# Nanobody variants against a blue (type 1) copper domain-containing protein

The target was a blue (type 1) copper domain-containing protein: MKKTAFALALVAASALSSQALASGSHAGGHDKVSVGEPGDKNKSTQTIRVTMKETDDGKMIFTPAIIKVRQGQTVHFAIKNAGELAHEFVLDDKATIQEHKVTMEKFPDMEHDDPNAIRLEPGKFGDIYWTFTNDGTFEFACLVPGHYDAGMHGPLDVVKK

The starting nanobody, numbered sequentially like the target, was: QVQLVESGGGLVQPGGSLRLSCAASGFTFDDYVMNWYRQVPGQGLEWVTSISHKKFTVYADSVKGRFTVSRDNPKSTVSLQMNSLKPEDTGVYYCMAIDKTSIRPYHWGQGTQVTVSS

Predicted starting complex, target first:
Amino acid sequence: MKKTAFALALVAASALSSQALASGSHAGGHDKVSVGEPGDKNKSTQTIRVTMKETDDGKMIFTPAIIKVRQGQTVHFAIKNAGELAHEFVLDDKATIQEHKVTMEKFPDMEHDDPNAIRLEPGKFGDIYWTFTNDGTFEFACLVPGHYDAGMHGPLDVVKK
Amino acid sequence: QVQLVESGGGLVQPGGSLRLSCAASGFTFDDYVMNWYRQVPGQGLEWVTSISHKKFTVYADSVKGRFTVSRDNPKSTVSLQMNSLKPEDTGVYYCMAIDKTSIRPYHWGQGTQVTVSS
């Protein structure tokens, strides 16, 4: 008797668990997204210092609260988690961010290895180099469950060059 | 083995109160951010509140001023005091834990039903 039936039952449970741990069911996994593509650090023309933290009144914020860049520009985001909670800096269009937000709430064990995102423990620093290929209004956000709804997002305006 | 077990749900009239509790085991509780979420009928999962390892608290606007989250680190429990309950607070309430130094894995409880109805 082939163990395919038992393997299918175990694979179904393992596949759900494995797919929950894999990035394949997230909106990530591509280098190019609507907000642009990974940038060459040697071609960066601007550094934007982003701080992630909690405030004394119980909000979670980014500084700056609004990011404005120019189409075609390669930007260096120098990101610091100055808070006491783990935080994330994700760049994308608002619809994709909402989809990822829901996905993270349903499948919290999934790993993200997307170049448009970085996850930082308290006190840590990180870098994203990003080239903005499309003009428009996008978003930056933290998609740790609950943080978006606690105010941890802001507009990312890509001005036509 | 990480386990989170919620309790204290039930049926309550509008304007009433409930206190939910979440008992944790299998990890160093003091190192975790504790969270409450709810699944409202006909809607997706909604974040309610978080409490950090240093007892910093944050609340969704819909519950601010009515709900109070607290933690008892020696007993490895997080509690949610829910006052002035409304029918829209009806749902399954889940406890969730995140390590203070990592954004994963998230640990979820099995939930407790809260029903606010006359």

All structures and binding outcomes here were computed, not measured.

1. The I103Y + Y106W form of the binder was predicted to grip the target less tightly. Both mutations enlarged side chains in CDR3, the third binding loop. Neither version had a reliable pose, so contacts could not explain the result, and the starting design remained the parent sequence.

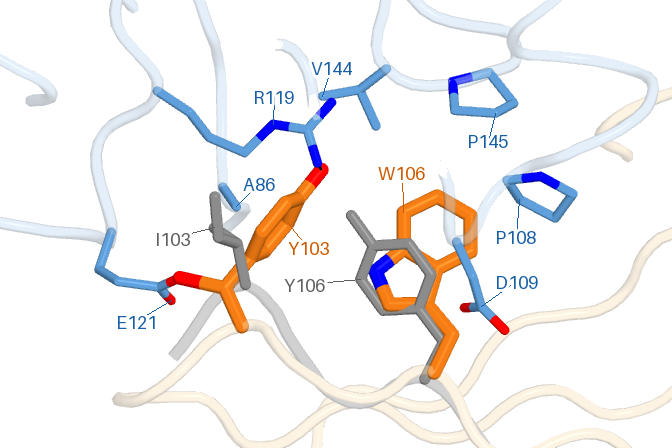
I103Y + Y106W near target A86, P108, D109, R119, E121, V144 and P145, with the old binder laid onto the new pose (old side chains gray, new orange, target blue). Dashes in these pictures mark polar contacts in a single prediction; the discussion ignores those that don't recur across predictions.

2. R104→E on the target: probable impairment. This mutation reversed a charge in CDR3, but the model again found no convincing placement, leaving no contacts to interpret. It was dropped.

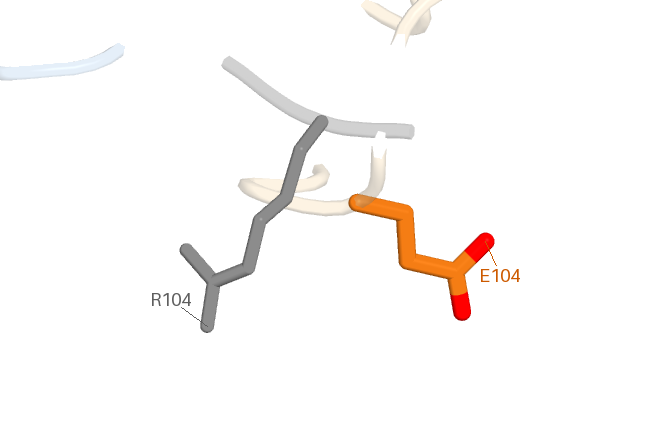
R104E, with the old binder laid onto the new pose and no target residue near enough to draw.

3. K100→R + I103→V was evaluated for binding, and the prediction was strongly favorable. A defined pose appeared. In CDR3, R100 hydrogen-bonded to the backbone of target E84 and paired backbone to backbone with target A86, while V103 rested against target R119. Arginine's guanidinium is a good donor to backbone carbonyls and may have helped anchor the loop, though the mutations came together. This variant became the parent sequence.

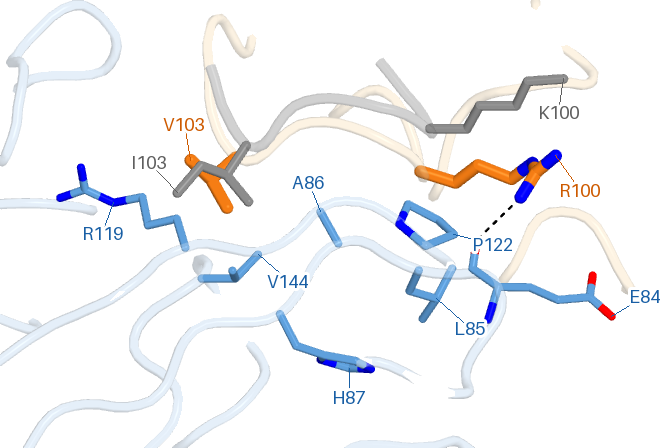
K100R + I103V beside target E84, L85, A86, H87, R119, P122 and V144.

4. The K54→D + I98→K + P105→Y variant was predicted to bind far worse and was discarded. No dependable pose remained. K54 in CDR2 had formed a salt bridge with target E84, which aspartate would be expected to repel. In CDR3, I98 had grazed the nonpolar target V144 and P145, a poor setting for lysine, and P105 had grazed target P108 and D109. The blame could not be divided.

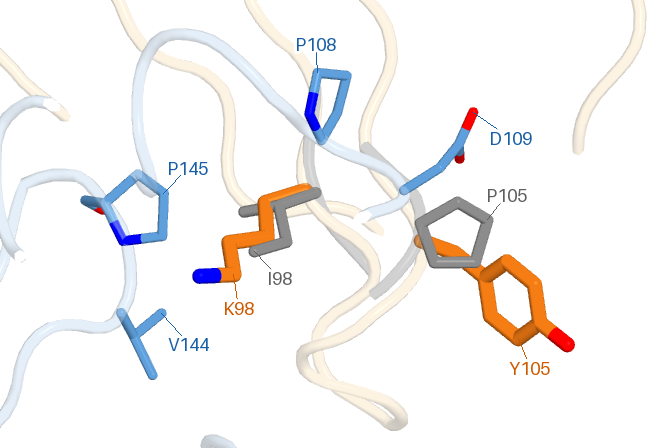
I98K + P105Y laid onto the earlier pose, near target P108, D109, V144 and P145.

5. When R100→K was introduced, the predicted verdict was severe impairment. The pose became uncertain, and with it the bonds to target E84 and A86. This reversion showed that V103 alone was insufficient: in this background, arginine apparently supplied something beyond positive charge. R100 stayed.

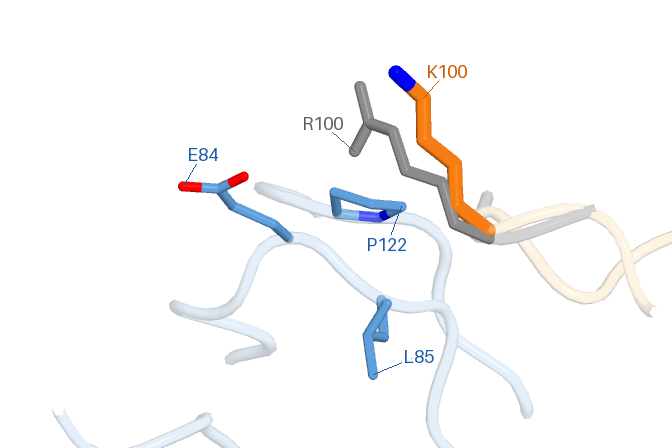
R100K laid onto the earlier pose, near target E84, L85 and P122.

6. The predicted effect of H53→K + R104→F was highly detrimental. H53 in CDR2 had hydrogen-bonded to target E84 and touched L85, and R104 had brushed target D109. Neither replacement held a steady contact. The binder shifted, gaining contacts through V33, S52 and F56 but losing the K54 salt bridge and R100's hydrogen bonds, which probably mattered more. The parent sequence stood.

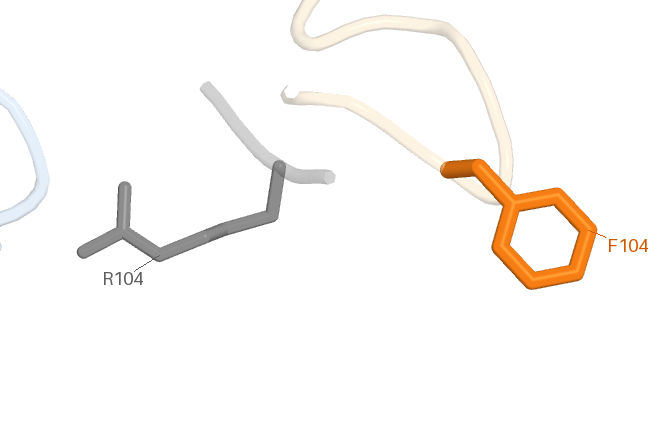
R104F, with the old binder laid onto the new pose and no target residue within drawing range.

7. The R100→Y + R104→H form was predicted to grip much less tightly and was set aside. In a shifted pose, Y100 lay against target E121 and H104 hydrogen-bonded to target E111. These contacts apparently could not replace R100's hold on the target backbone at E84 and A86.

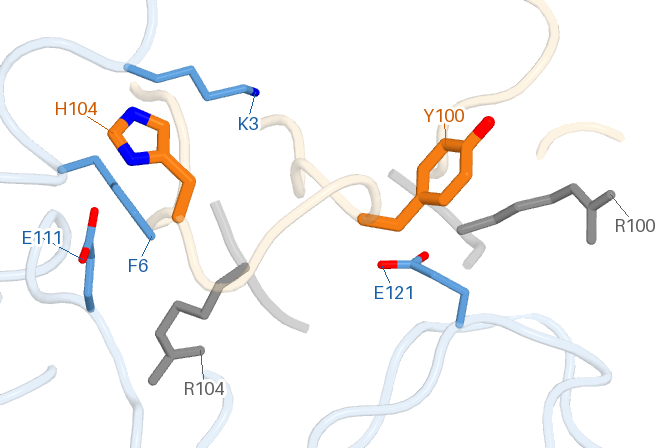
R100Y + R104H near target K3, F6, E111 and E121, with the old binder laid onto the new pose.

8. R100→Y + R104→F on the target: probable large impairment. The binder docked differently, with Y100 only skimming target P122 and F104 against target E111. As in the preceding variant, removing both arginines took positive charge away from a largely acidic surface, a plausible cost. Neither mutation was kept.

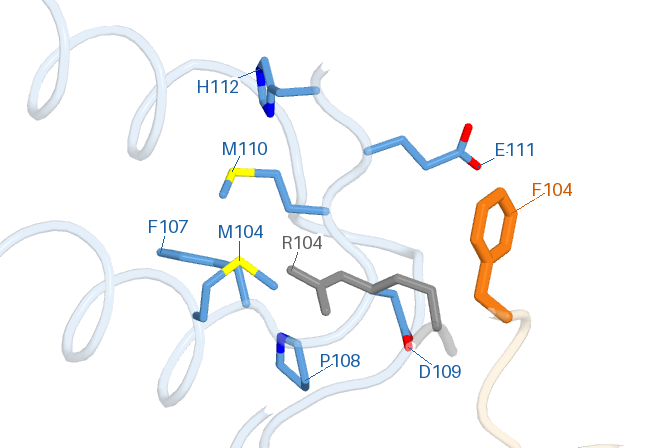
R104F among target M104, F107, P108, D109, M110, E111 and H112.

9. V58→F was evaluated, and the computed call was strongly favorable. V58 in CDR2 had touched target A150, whereas the larger ring spread across target E54, G58, K59 and M60. Glycine leaves room for a flat ring, and methionine and the lysine stem offer nonpolar surface. This packing seemingly outweighed the loss of H53's hydrogen bond to target E84 and F56's contact with target G58. The variant became the parent sequence.

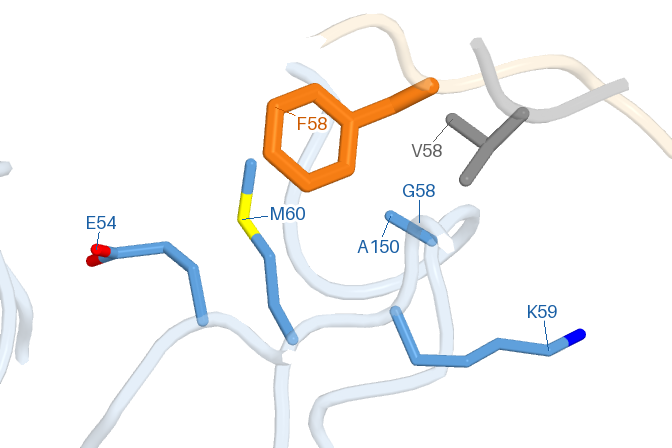
V58F beside target E54, G58, K59, M60 and A150.

10. The T101→Y + V103→W + R104→G variant was predicted to bind far worse and was rejected. Y101 kept T101's contact with target P122 but not E121. W103 added target H87, E88 and M104 to valine's partners, R119 and V144. G104 lost the hydrogen bond that R104 made, in this parent, to the backbone of target M110. Wider contact was no guarantee of improvement, perhaps because the added bulk and a flexible glycine unsettled CDR3.

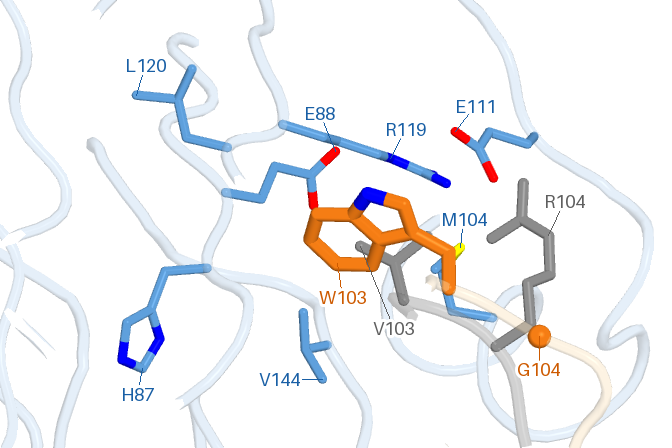
V103W + R104G near target H87, E88, M104, E111, R119, L120 and V144, with the old binder laid onto the new pose.

11. When F56→K was introduced, the predicted verdict was essentially no change. F56 in CDR2 had no persistent contact, while lysine formed a salt bridge with target D56. Such pairs can gain little when both charges are already well solvated, which may have applied here. The parent sequence was retained.

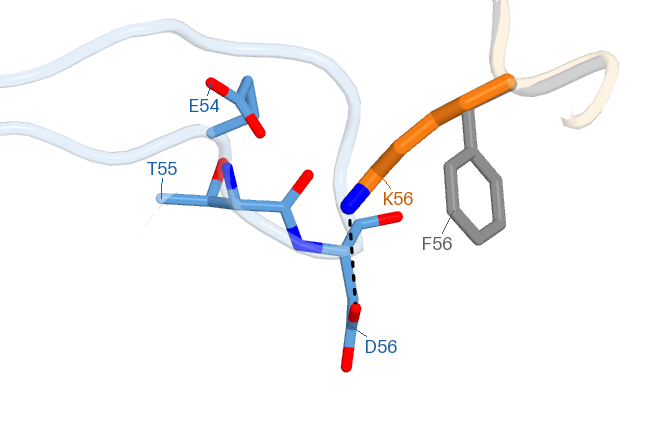
F56K near target E54, T55 and D56, with the old binder laid onto the new pose.

12. The predicted effect of S52→T + F56→K + S102→D was favorable. In CDR2, T52 packed against target L85, which serine had only grazed, and K56 again paired with target D56. In CDR3, D102 traded light contact with target A86 and V144 for a place near the like-charged target E121. Binder Y106 also gained contact with target M104. Since F56→K alone was neutral, threonine's extra methyl was a plausible contributor, but it was not isolated. All three mutations entered the parent sequence.

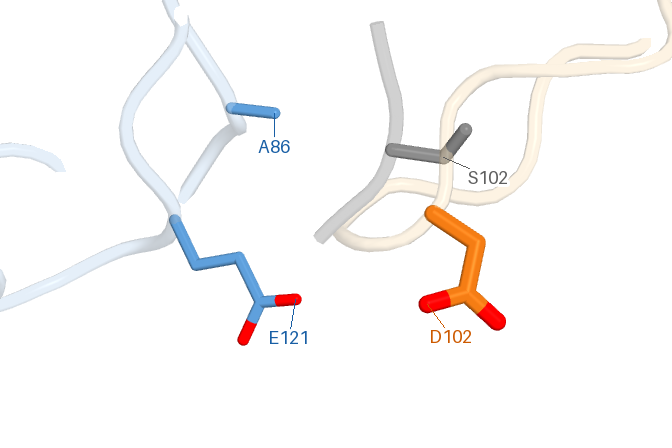
S102D beside target A86 and E121.

13. The I98→M + R104→H + P105→Q form was predicted to grip far less tightly and was dropped. I98 had packed against target P145, and R104 against target D109. In a different pose, M98 merely brushed target A86, H104 hydrogen-bonded to target E111, and Q105 had no stable partner. Losing proline's rigidity may also have loosened the loop.

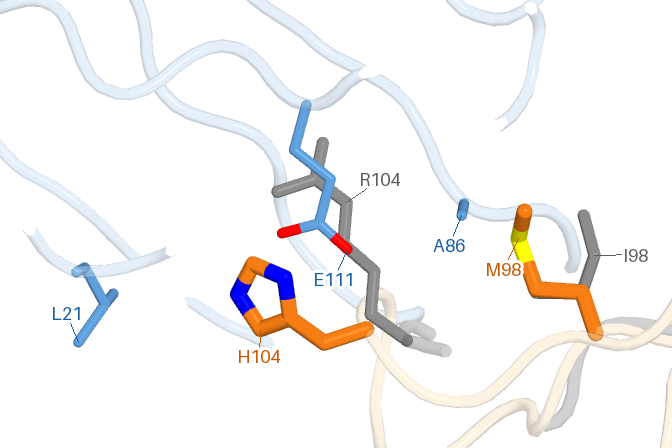
R104H + I98M near target L21, A86 and E111, with the old binder laid onto the new pose.

14. R100→V + R104→S on the target: probable severe impairment. The binder settled elsewhere, with V100 against target P122 and the S104 backbone bonded to target R119. Short, neutral side chains presumably could not reproduce the arginines' reach toward target E84 and D109. Both arginines stayed.

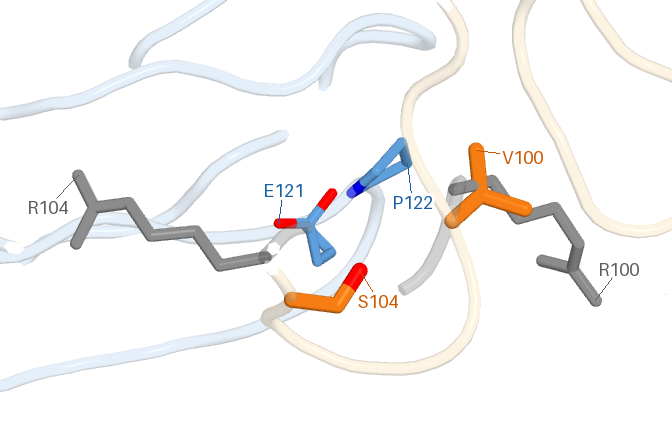
R104S + R100V near target E121 and P122, with the old binder laid onto the new pose.

15. T101→N + R104→Y + P105→Y was evaluated, and the prediction was strongly unfavorable. N101 gave up target P122 and just reached E121, Y104 lay against target M110 instead of D109, and Y105 found no lasting contact. Binder V33, R100 and Y106 also lost their interactions with target L85, E84 and M104, respectively, suggesting that the disturbance spread. The variant was discarded.

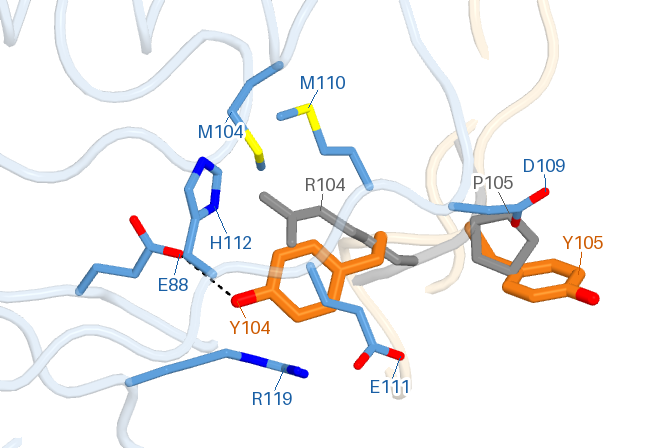
R104Y + P105Y among target E88, M104, D109, M110, E111, H112 and R119.

16. The R100→K + P105→R variant was predicted to bind about equally. K100 kept the backbone pairing with target A86 but lacked the bond to E84, and R105 made no steady contact. As the pose shifted, binder I98 gained target P108, Y106 exchanged target M104 and P145 for D109, and binder W108 lost its bond to target E105. Unlike in variant 5, lysine was tolerated, possibly because the intervening mutations or R105 compensated. The parent sequence stayed.

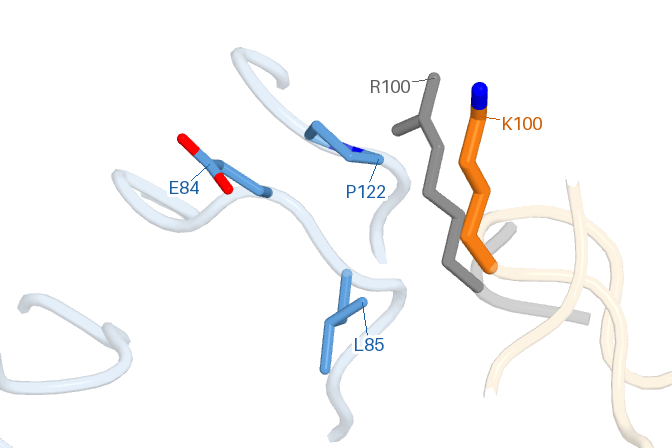
R100K beside target E84, L85 and P122.

17. When F58→R + R100→Q + D102→I was introduced, the predicted verdict was major impairment. No credible pose survived. Removing D102's like-charge approach to target E121 might have helped, but the ring against target M60 and the arginine at target E84 disappeared too, which probably dominated. The variant was rejected.

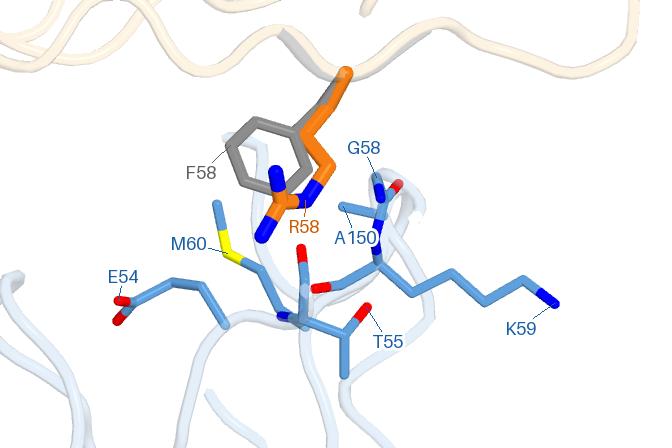
F58R laid onto the earlier pose, near target E54, T55, G58, K59, M60 and A150.

The best design was variant 12, carrying S52→T + F56→K + V58→F + K100→R + S102→D + I103→V. It had a confidently modelled interface and was predicted to bind far better than the start: QVQLVESGGGLVQPGGSLRLSCAASGFTFDDYVMNWYRQVPGQGLEWVTSITHKKKTFYADSVKGRFTVSRDNPKSTVSLQMNSLKPEDTGVYYCMAIDRTDVRPYHWGQGTQVTVSS

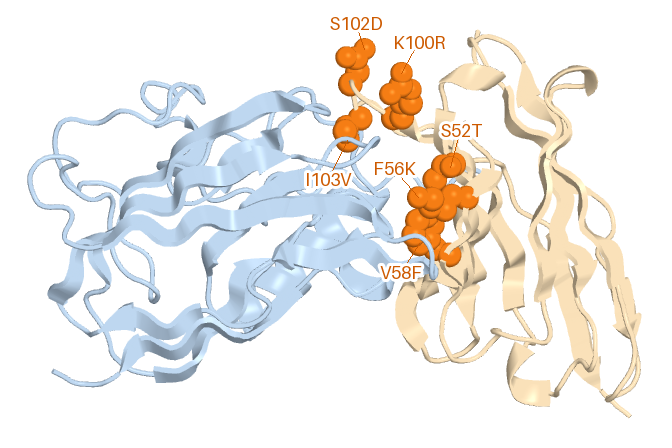
The final complex, with the target pale blue, the binder pale orange and side chains differing from the start as orange spheres.

The predictions favored an aromatic ring at binder position 58, against target E54, G58, K59 and M60, and arginine at 100, bonding to the target backbone at E84 and A86. Lysine at 100 sufficed only in a later background. The favored design also placed K54 opposite target E84, compact V33 and T52 against target L85, and V103 against target R119 and V144. Nonpolar M96, I98 and Y106 covered target P145, while framework Y37, W47 and W108 extended the interface to target E105, G146, D149 and A150. K56's salt bridge added little alone, and D102 was tolerated without proven benefit.

The predictions argued against uncharged residues at binder position 100, bulky aromatics at 103 and any replacement tried for R104, although most of those mutations came in combinations. Overall, they favored added packing from CDR2 while CDR3 kept its positive charges and backbone hydrogen bonds.